Substitutions in a minibinder against a VOC domain-containing protein

The starting design was an 87-residue minibinder that laid three strands across a helical, alanine-rich surface of its target, a VOC domain-containing protein. All structures and binding outcomes described here were computed, not measured.

Target sequence: MLDHVSVGVADLERAARFYEAALAPLGLTKLIVRPATVGFGKSYPEFWINLRPNMARVSPDSGTHICLRARTTGEVEAFYAAALGAGGADNGPPGVRPHDRVKYFAALVADPDGNRIEAVTFLKDDKPDYSRLAT

Starting binder sequence: DRDRDRGEIATIRFRGRDGRRFEVRVPVEYLKRRRNRPGSFLVRYPDGYTARVLTFPLPGARRVIPVIARNKRGRVVGVAISIVRVR

Co-folded model of the target and the binder:
Amino acid sequence: MLDHVSVGVADLERAARFYEAALAPLGLTKLIVRPATVGFGKSYPEFWINLRPNMARVSPDSGTHICLRARTTGEVEAFYAAALGAGGADNGPPGVRPHDRVKYFAALVADPDGNRIEAVTFLKDDKPDYSRLAT
Amino acid sequence: DRDRDRGEIATIRFRGRDGRRFEVRVPVEYLKRRRNRPGSFLVRYPDGYTARVLTFPLPGARRVIPVIARNKRGRVVGVAISIVRVR
């Protein structure tokens, strides 16, 4: 059971603006603001950003990403659009991803520092209504 | 302020990857009626492009409004975001 995750960012205000926008569709909000760190969560800080002003961009070959659960495909789409609109980069547009037994719908972005963030929701079989958008 | 009250529209303008311009108009009354609920709607343009508009609540009576533009083959060709305060 993970308690929290954190990522390094070169510019705390820039990153806080990015994550406030990108995480809002997933129900995470800015809960803690400190001079060198910001914490996001639903009720408690679960996702932290930490200022590292001299860090290099995260390598595309780092092998690291953080995957966040979304409730609907609309939340995944909104996460992607918000992230790119807030200064992130495309790392996988919203779409169905192949899997053994369970289809999932996911999008992947990079934040301004190259940290890779994914949002995912799991699709039921072909019988269920895929249009469980929050409308 | 009189301009705020008359037909308030949150307008989001952006360019796609190919330079195509997009405009999305979101009535502020639509955002108010959603209160703390998410919203979604689709804009269809004559040339077959679309823009899906999504809205989500933020603390402080704000809304984040992501927009996803697609060409007529369904490929994402542009995105935008707006954050607005709704009284």

At the centre, binder Pro66 sat against target Ala78, Ala81 and Ala82. Binder Leu54, Phe56, Ile68, Val79 and Ile81 covered more of that helix and its surroundings, while binder Leu58 and Pro59 reached target Ala24 and Thr29. Salt bridges joined binder Arg62 to target Glu20 and binder Arg70 to target Glu77. Each variant was made from, and compared with, the best design so far, called the parent.

(1) Predicted binding after I81W was far worse than that of the parent. Binder Ile81, on strand 6, had rested against target Ala21, Ala82 and Gly85, whereas the tryptophan variant could not be placed reliably on the target. The indole was probably too large for such a closely fitted site.

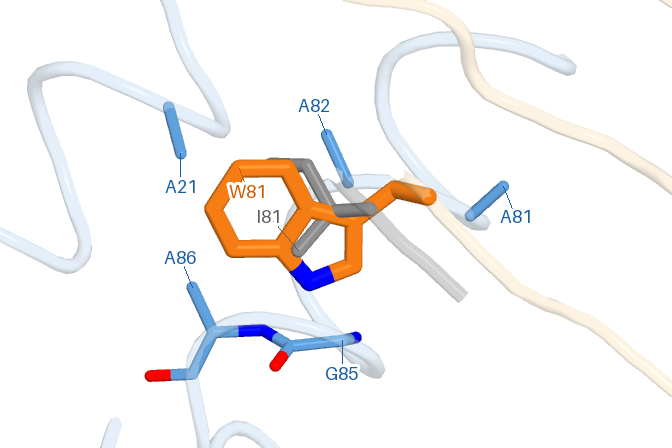
I81W, with the old side chain in gray, the new one in orange and target Ala21, Ala81, Ala82, Gly85 and Ala86 in blue. Dashes in these pictures mark polar contacts in a single prediction; a bond that most other predictions lack is treated as absent in the text.

(2) Following V76I, the modelled complex showed greatly improved binding. In a binder loop, Val76 had only grazed target Tyr80, while isoleucine packed against Pro94 in a target loop. Its extra carbon apparently brought a nonpolar ring within reach. This variant became the parent.

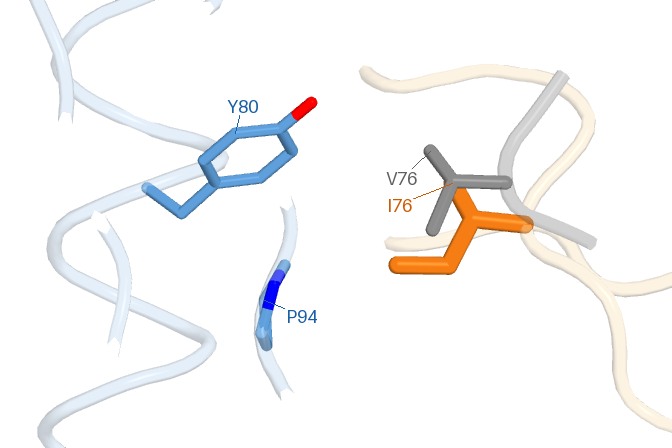
V76I beside target Tyr80 and Pro94.

(3) With L54F, predicted binding improved. On strand 4, binder Leu54 had contacted only target Ala78, and phenylalanine added target Gly74 and Glu77. Glycine leaves the helix backbone exposed, which may have suited a broad, flat ring. The substitution was carried forward with V76I.

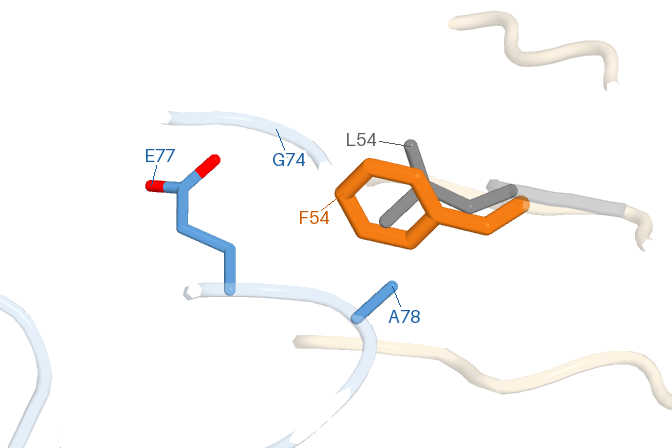
L54F beside target Gly74, Glu77 and Ala78.

(4) Computed binding after I68L was on par with that of the parent. Leucine at this strand 5 position kept isoleucine's contacts with target Glu77 and Ala81 and added target Tyr80. Moving the branch point of the side chain brought no evident gain, and the parent kept Ile68.

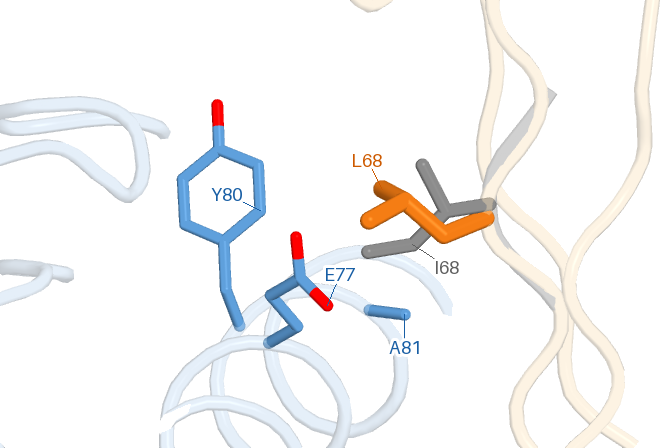
I68L with target Glu77, Tyr80 and Ala81.

(5) Following I68V, the complex showed essentially unchanged predicted binding. The shorter side chain still met target Glu77 but lost target Ala81, and binder Ile81 lost a contact with target Ala86. Neither contact appeared critical in this setting. The parent was retained.

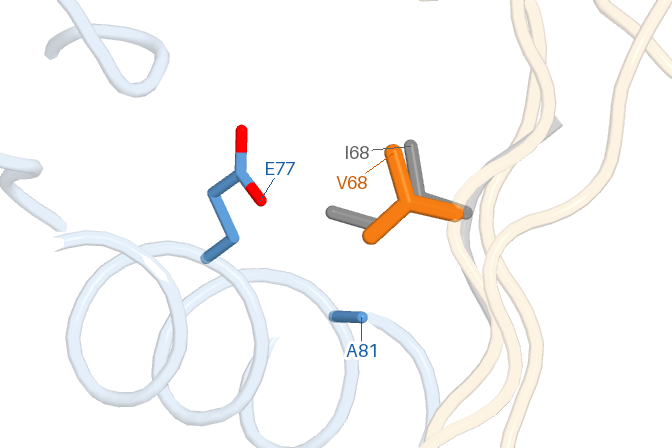
I68V with target Glu77 and Ala81.

(6) As for I68T, modelled binding was about the same. Threonine lay against target Glu77 and hydrogen-bonded to it, but the same two contacts were lost as with valine. Since the similarly shaped valine did as well without a hydroxyl, the bond may only have repaid the cost of displacing water. Threonine was not adopted.

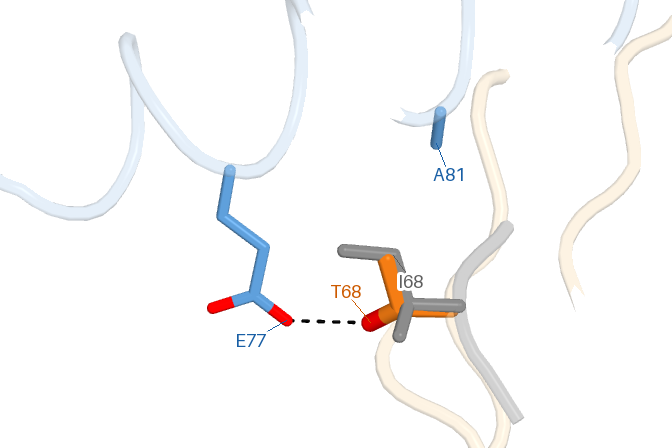
I68T with target Glu77 and Ala81.

(7) Binding after F56I was predicted to be level with that of the parent. On strand 4, binder Phe56 had spanned target Ala24, Pro25 and Ala78, and isoleucine kept the first two. A smaller hydrophobic group seemed sufficient here, though Phe56 stayed in the parent.

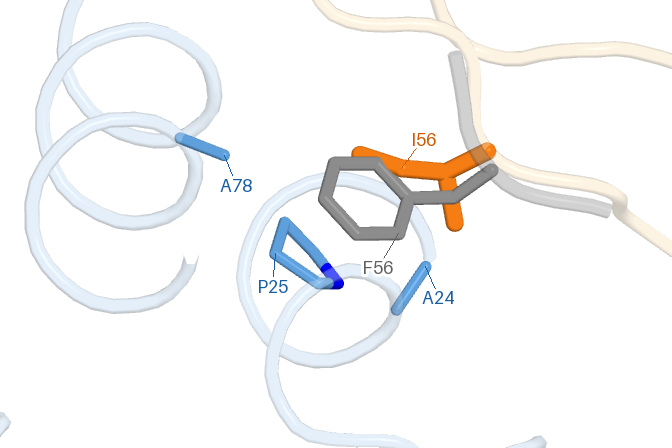
F56I near target Ala24, Pro25 and Ala78.

(8) Following V64F, the modelled complex showed severely impaired binding. Binder Val64, on strand 5, had touched target Ala21. Phenylalanine also reached target Ala24, Pro25 and Ala82, but the salt bridge from binder Arg62 to target Glu20 disappeared. The ring may have acted as a wedge, touching more residues while disturbing the surrounding fit. Valine was kept.

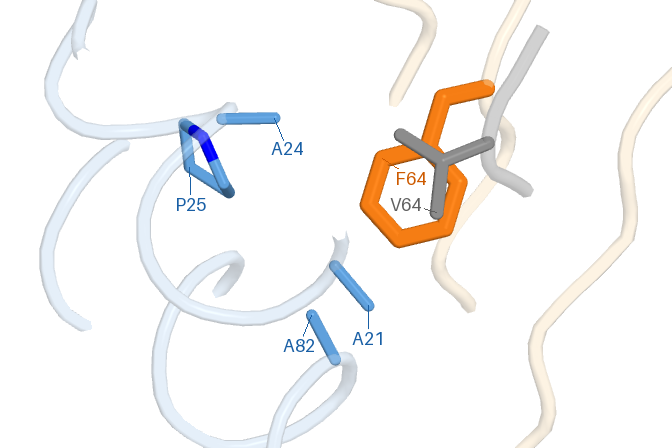
V64F among target Ala21, Ala24, Pro25 and Ala82.

(9) With V67F, predicted binding suffered. Both valine and phenylalanine at this strand 5 position made only marginal contact with target Ala81, so the contacts did not explain the decline. The variant was set aside.

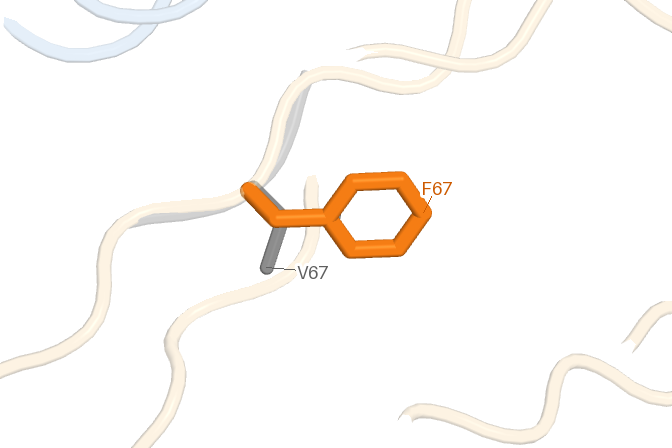
V67F, with no target residue near enough to be drawn.

(10) Computed binding after I76K, I81H and I83L together was far worse than that of the parent. Lysine in the binder loop gave up isoleucine's packing against target Tyr80 and Pro94. On strand 6, binder His81 preserved contacts with target Ala82, Gly85 and Ala86 and hydrogen-bonded to the backbone of that glycine, while binder Leu83 lost a faint contact with target Ala21. Lost loop packing and burial of a polar ring were both plausible costs, but could not be separated. None of the three was kept.

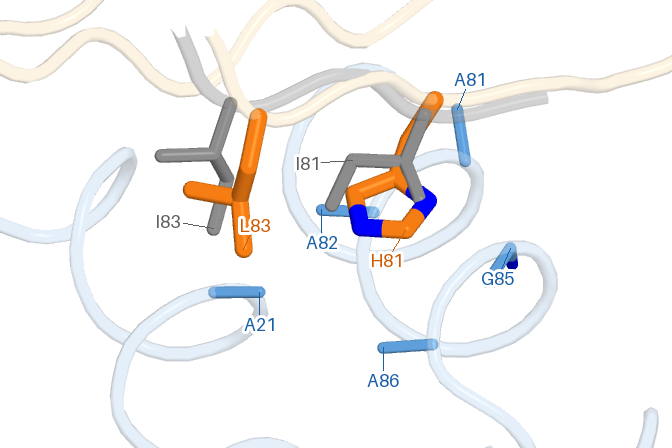
I81H and I83L with target Ala21, Ala81, Ala82, Gly85 and Ala86.

(11) Following P66L, the complex showed greatly impaired predicted binding. Binder Pro66, on strand 5, had fitted against target Ala78, Ala81 and Ala82, and with leucine no dependable binding arrangement emerged. The compact proline ring probably allowed a close approach to the helix, and may also have shaped the strand. The parent kept it.

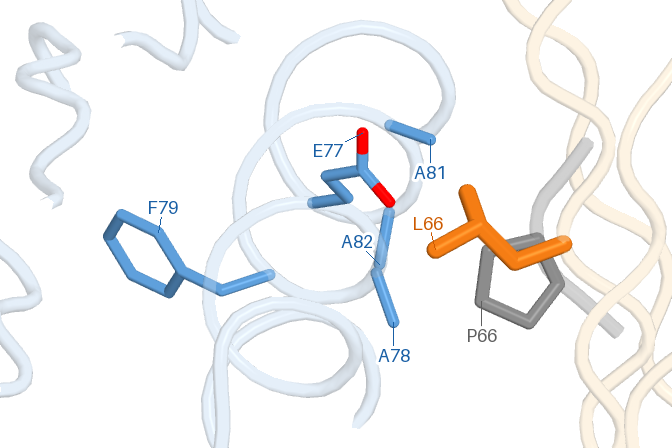
P66L laid onto the parent's pose, with target Glu77, Ala78, Phe79, Ala81 and Ala82.

(12) With R63F, I68L and I81V combined, modelled binding improved. Binder position 63, on strand 5, made no lasting target contact before or after. Binder Leu68 met target Glu77 and Ala81, and binder Val81 met target Ala82, Gly85 and Ala86, just as the isoleucines had. Nearby, binder Val64 gained target Ala24, suggesting a subtle change in seating. I68L alone had been neutral, and the gain could not be assigned to any one substitution. All three passed into the new parent.

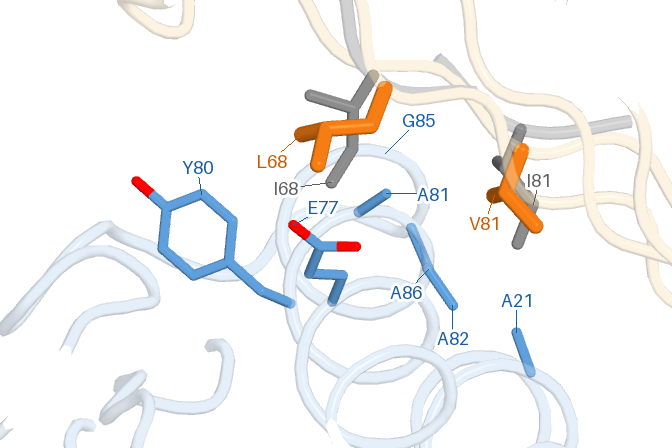
I81V and I68L with target Ala21, Glu77, Tyr80, Ala81, Ala82, Gly85 and Ala86.

(13) Predicted binding after P59Y was comparable to that of the parent. On strand 4, binder Pro59 by now only brushed target Thr29, and tyrosine lightly touched both target Thr29 and Leu31. The larger ring apparently found little to pack against at this edge and was not carried forward.

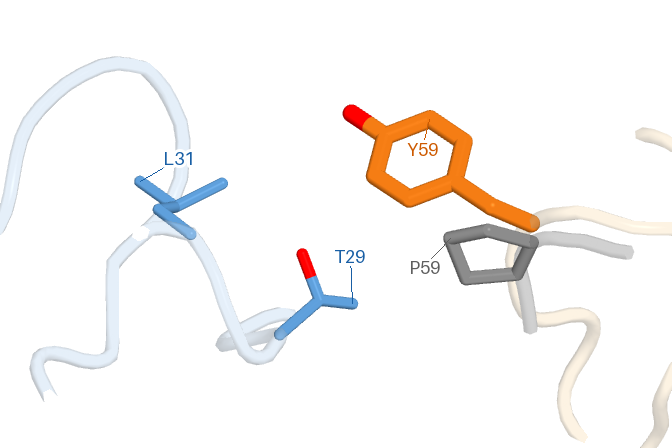
P59Y near target Thr29 and Leu31.

(14) Following T11V, the modelled complex showed much the same binding. Neither residue at this strand 1 position engaged the target consistently, so exchanging a hydroxyl for a methyl group presumably left the interface alone. The parent was unchanged.

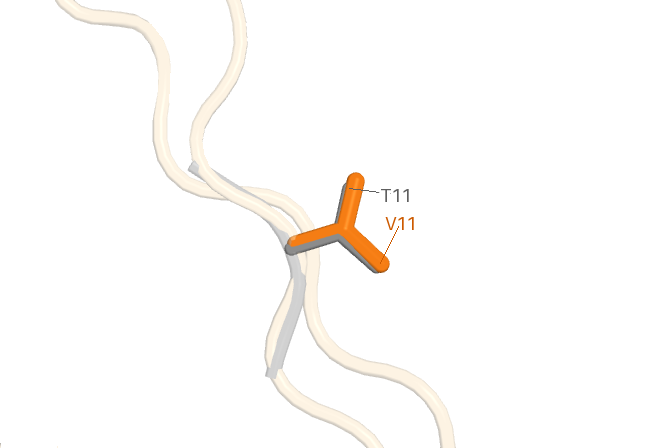
T11V, with no target residue close enough to be shown.

(15) In the case of A80S, predicted binding was essentially unaffected. On binder strand 6, alanine and serine alike only skimmed target Ala81 and Gly85. The added hydroxyl seemed small enough to be tolerated but gained no target hydrogen bond. Alanine was retained.

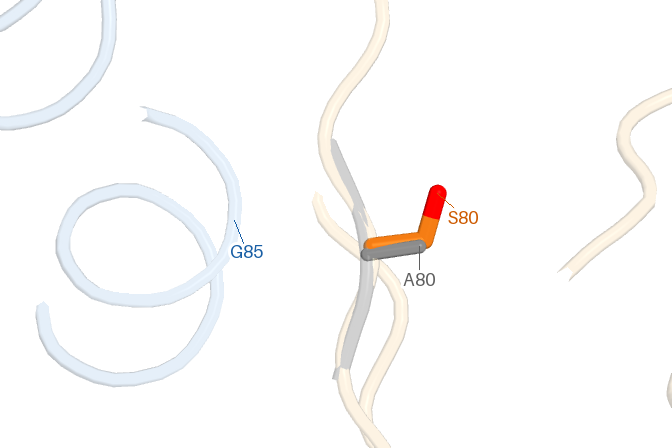
A80S beside target Gly85.

(16) Computed binding after V64W, P66M and V79L was far poorer than that of the parent. On strand 5, binder Val64 had contacted target Ala21 and Ala24, and binder Pro66 target Ala78, Ala81 and Ala82. On strand 6, binder Val79 had contacted target Tyr80, Ala81 and Leu84. With all three enlarged, the binder had no well-defined placement. Crowding was a likely cause, consistent with V64F and P66L, although the contribution of V79L remained unknown. The variant was dropped.

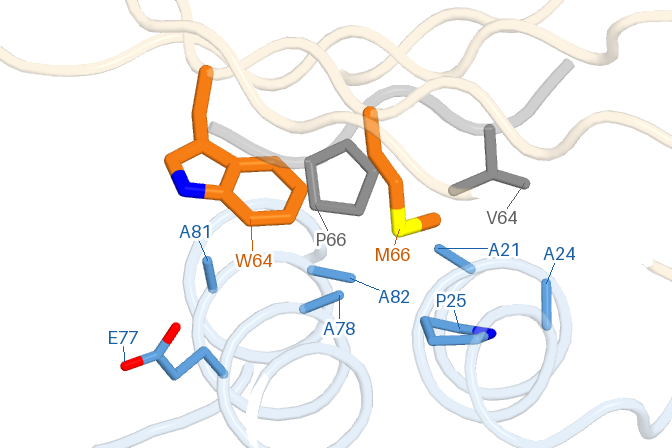
P66M and V64W with target Ala21, Ala24, Pro25, Glu77, Ala78, Ala81 and Ala82.

(17) Following V81L, the complex showed little change in predicted binding. Leucine covered target Ala82, Gly85 and Ala86 as valine had. This strand 6 site thus appeared to accept modest aliphatic side chains of differing shape, despite its poor tolerance of tryptophan. The parent kept Val81.

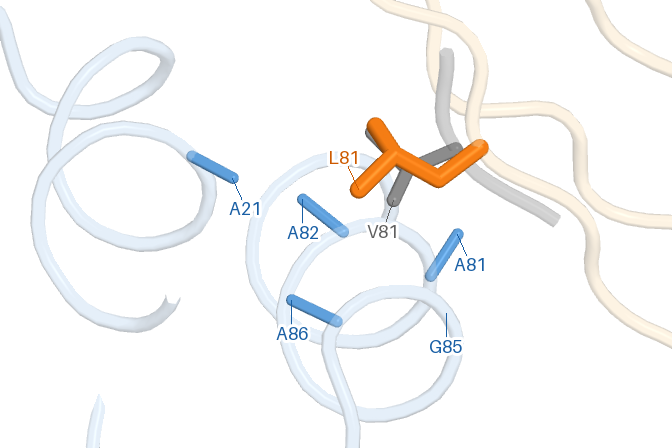
V81L with target Ala21, Ala81, Ala82, Gly85 and Ala86.

(18) With L58S, R62Y and P66I, modelled binding suffered. On strand 4, binder Leu58 had packed against target Glu20, whereas serine only grazed target Glu20 and Thr29. On strand 5, binder Tyr62 lost arginine's salt bridge to that glutamate, and binder Ile66 kept proline's three alanine contacts while adding target Pro25. Elsewhere, binder Pro59 and Ile83 gained target Thr29 and Glu20, respectively, and binder Phe54 and Val81 lost target Glu77 and Ala86. The missing charge pair or the shifted packing could have been responsible, but neither was isolated. The parent was retained.

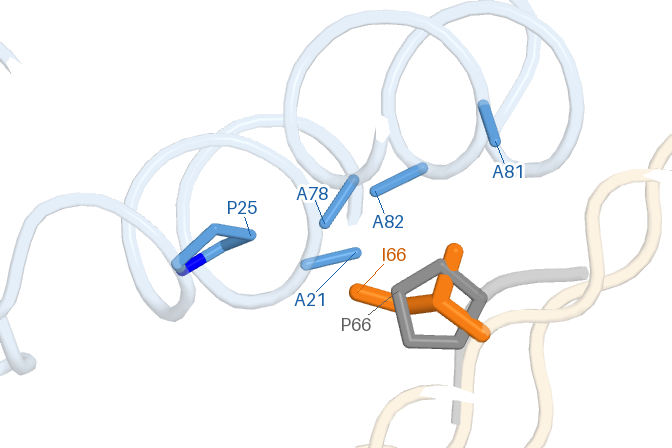
P66I with target Ala21, Pro25, Ala78, Ala81 and Ala82.

The best design overall was variant 12, which carried L54F, R63F, I68L, V76I and I81V and was predicted to bind far better than the starting design.

Final binder sequence: DRDRDRGEIATIRFRGRDGRRFEVRVPVEYLKRRRNRPGSFLVRYPDGYTARVFTFPLPGARFVIPVLARNKRGRIVGVAVSIVRVR

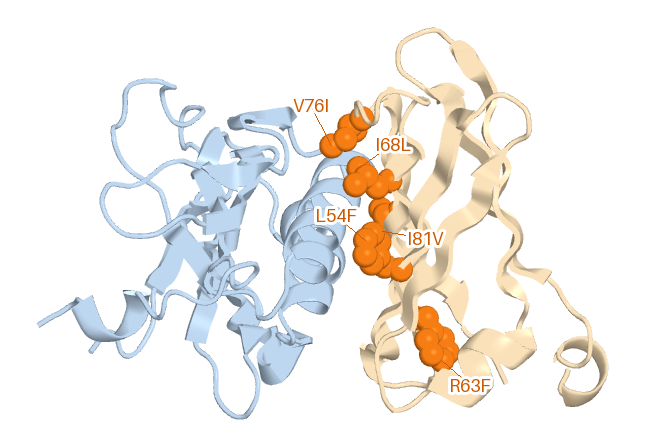
The final complex, with the target in pale blue, the binder in pale orange and side chains that differ from the start as orange spheres.

The predictions favored compact nonpolar side chains over the target's alanine-rich centre, supplied by binder Val64, Pro66, Val79 and a modest aliphatic residue at position 81. Added size helped at two outer sites: phenylalanine at binder position 54, over target Gly74, Glu77 and Ala78, and isoleucine at binder position 76, against target Tyr80 and Pro94. Binder position 56 accepted phenylalanine or isoleucine, and position 68 accepted isoleucine, leucine, valine or threonine. The favored design also kept binder Leu58 and Arg62 against target Glu20 and binder Arg70 against target Glu77, though none was varied alone. The predictions argued against large aromatic residues at binder positions 64, 67 and 81 and against replacing Pro66. With less certainty, because other substitutions accompanied them, they also disfavored lysine at binder position 76, histidine at 81 and loss of the salt bridge to target Glu20.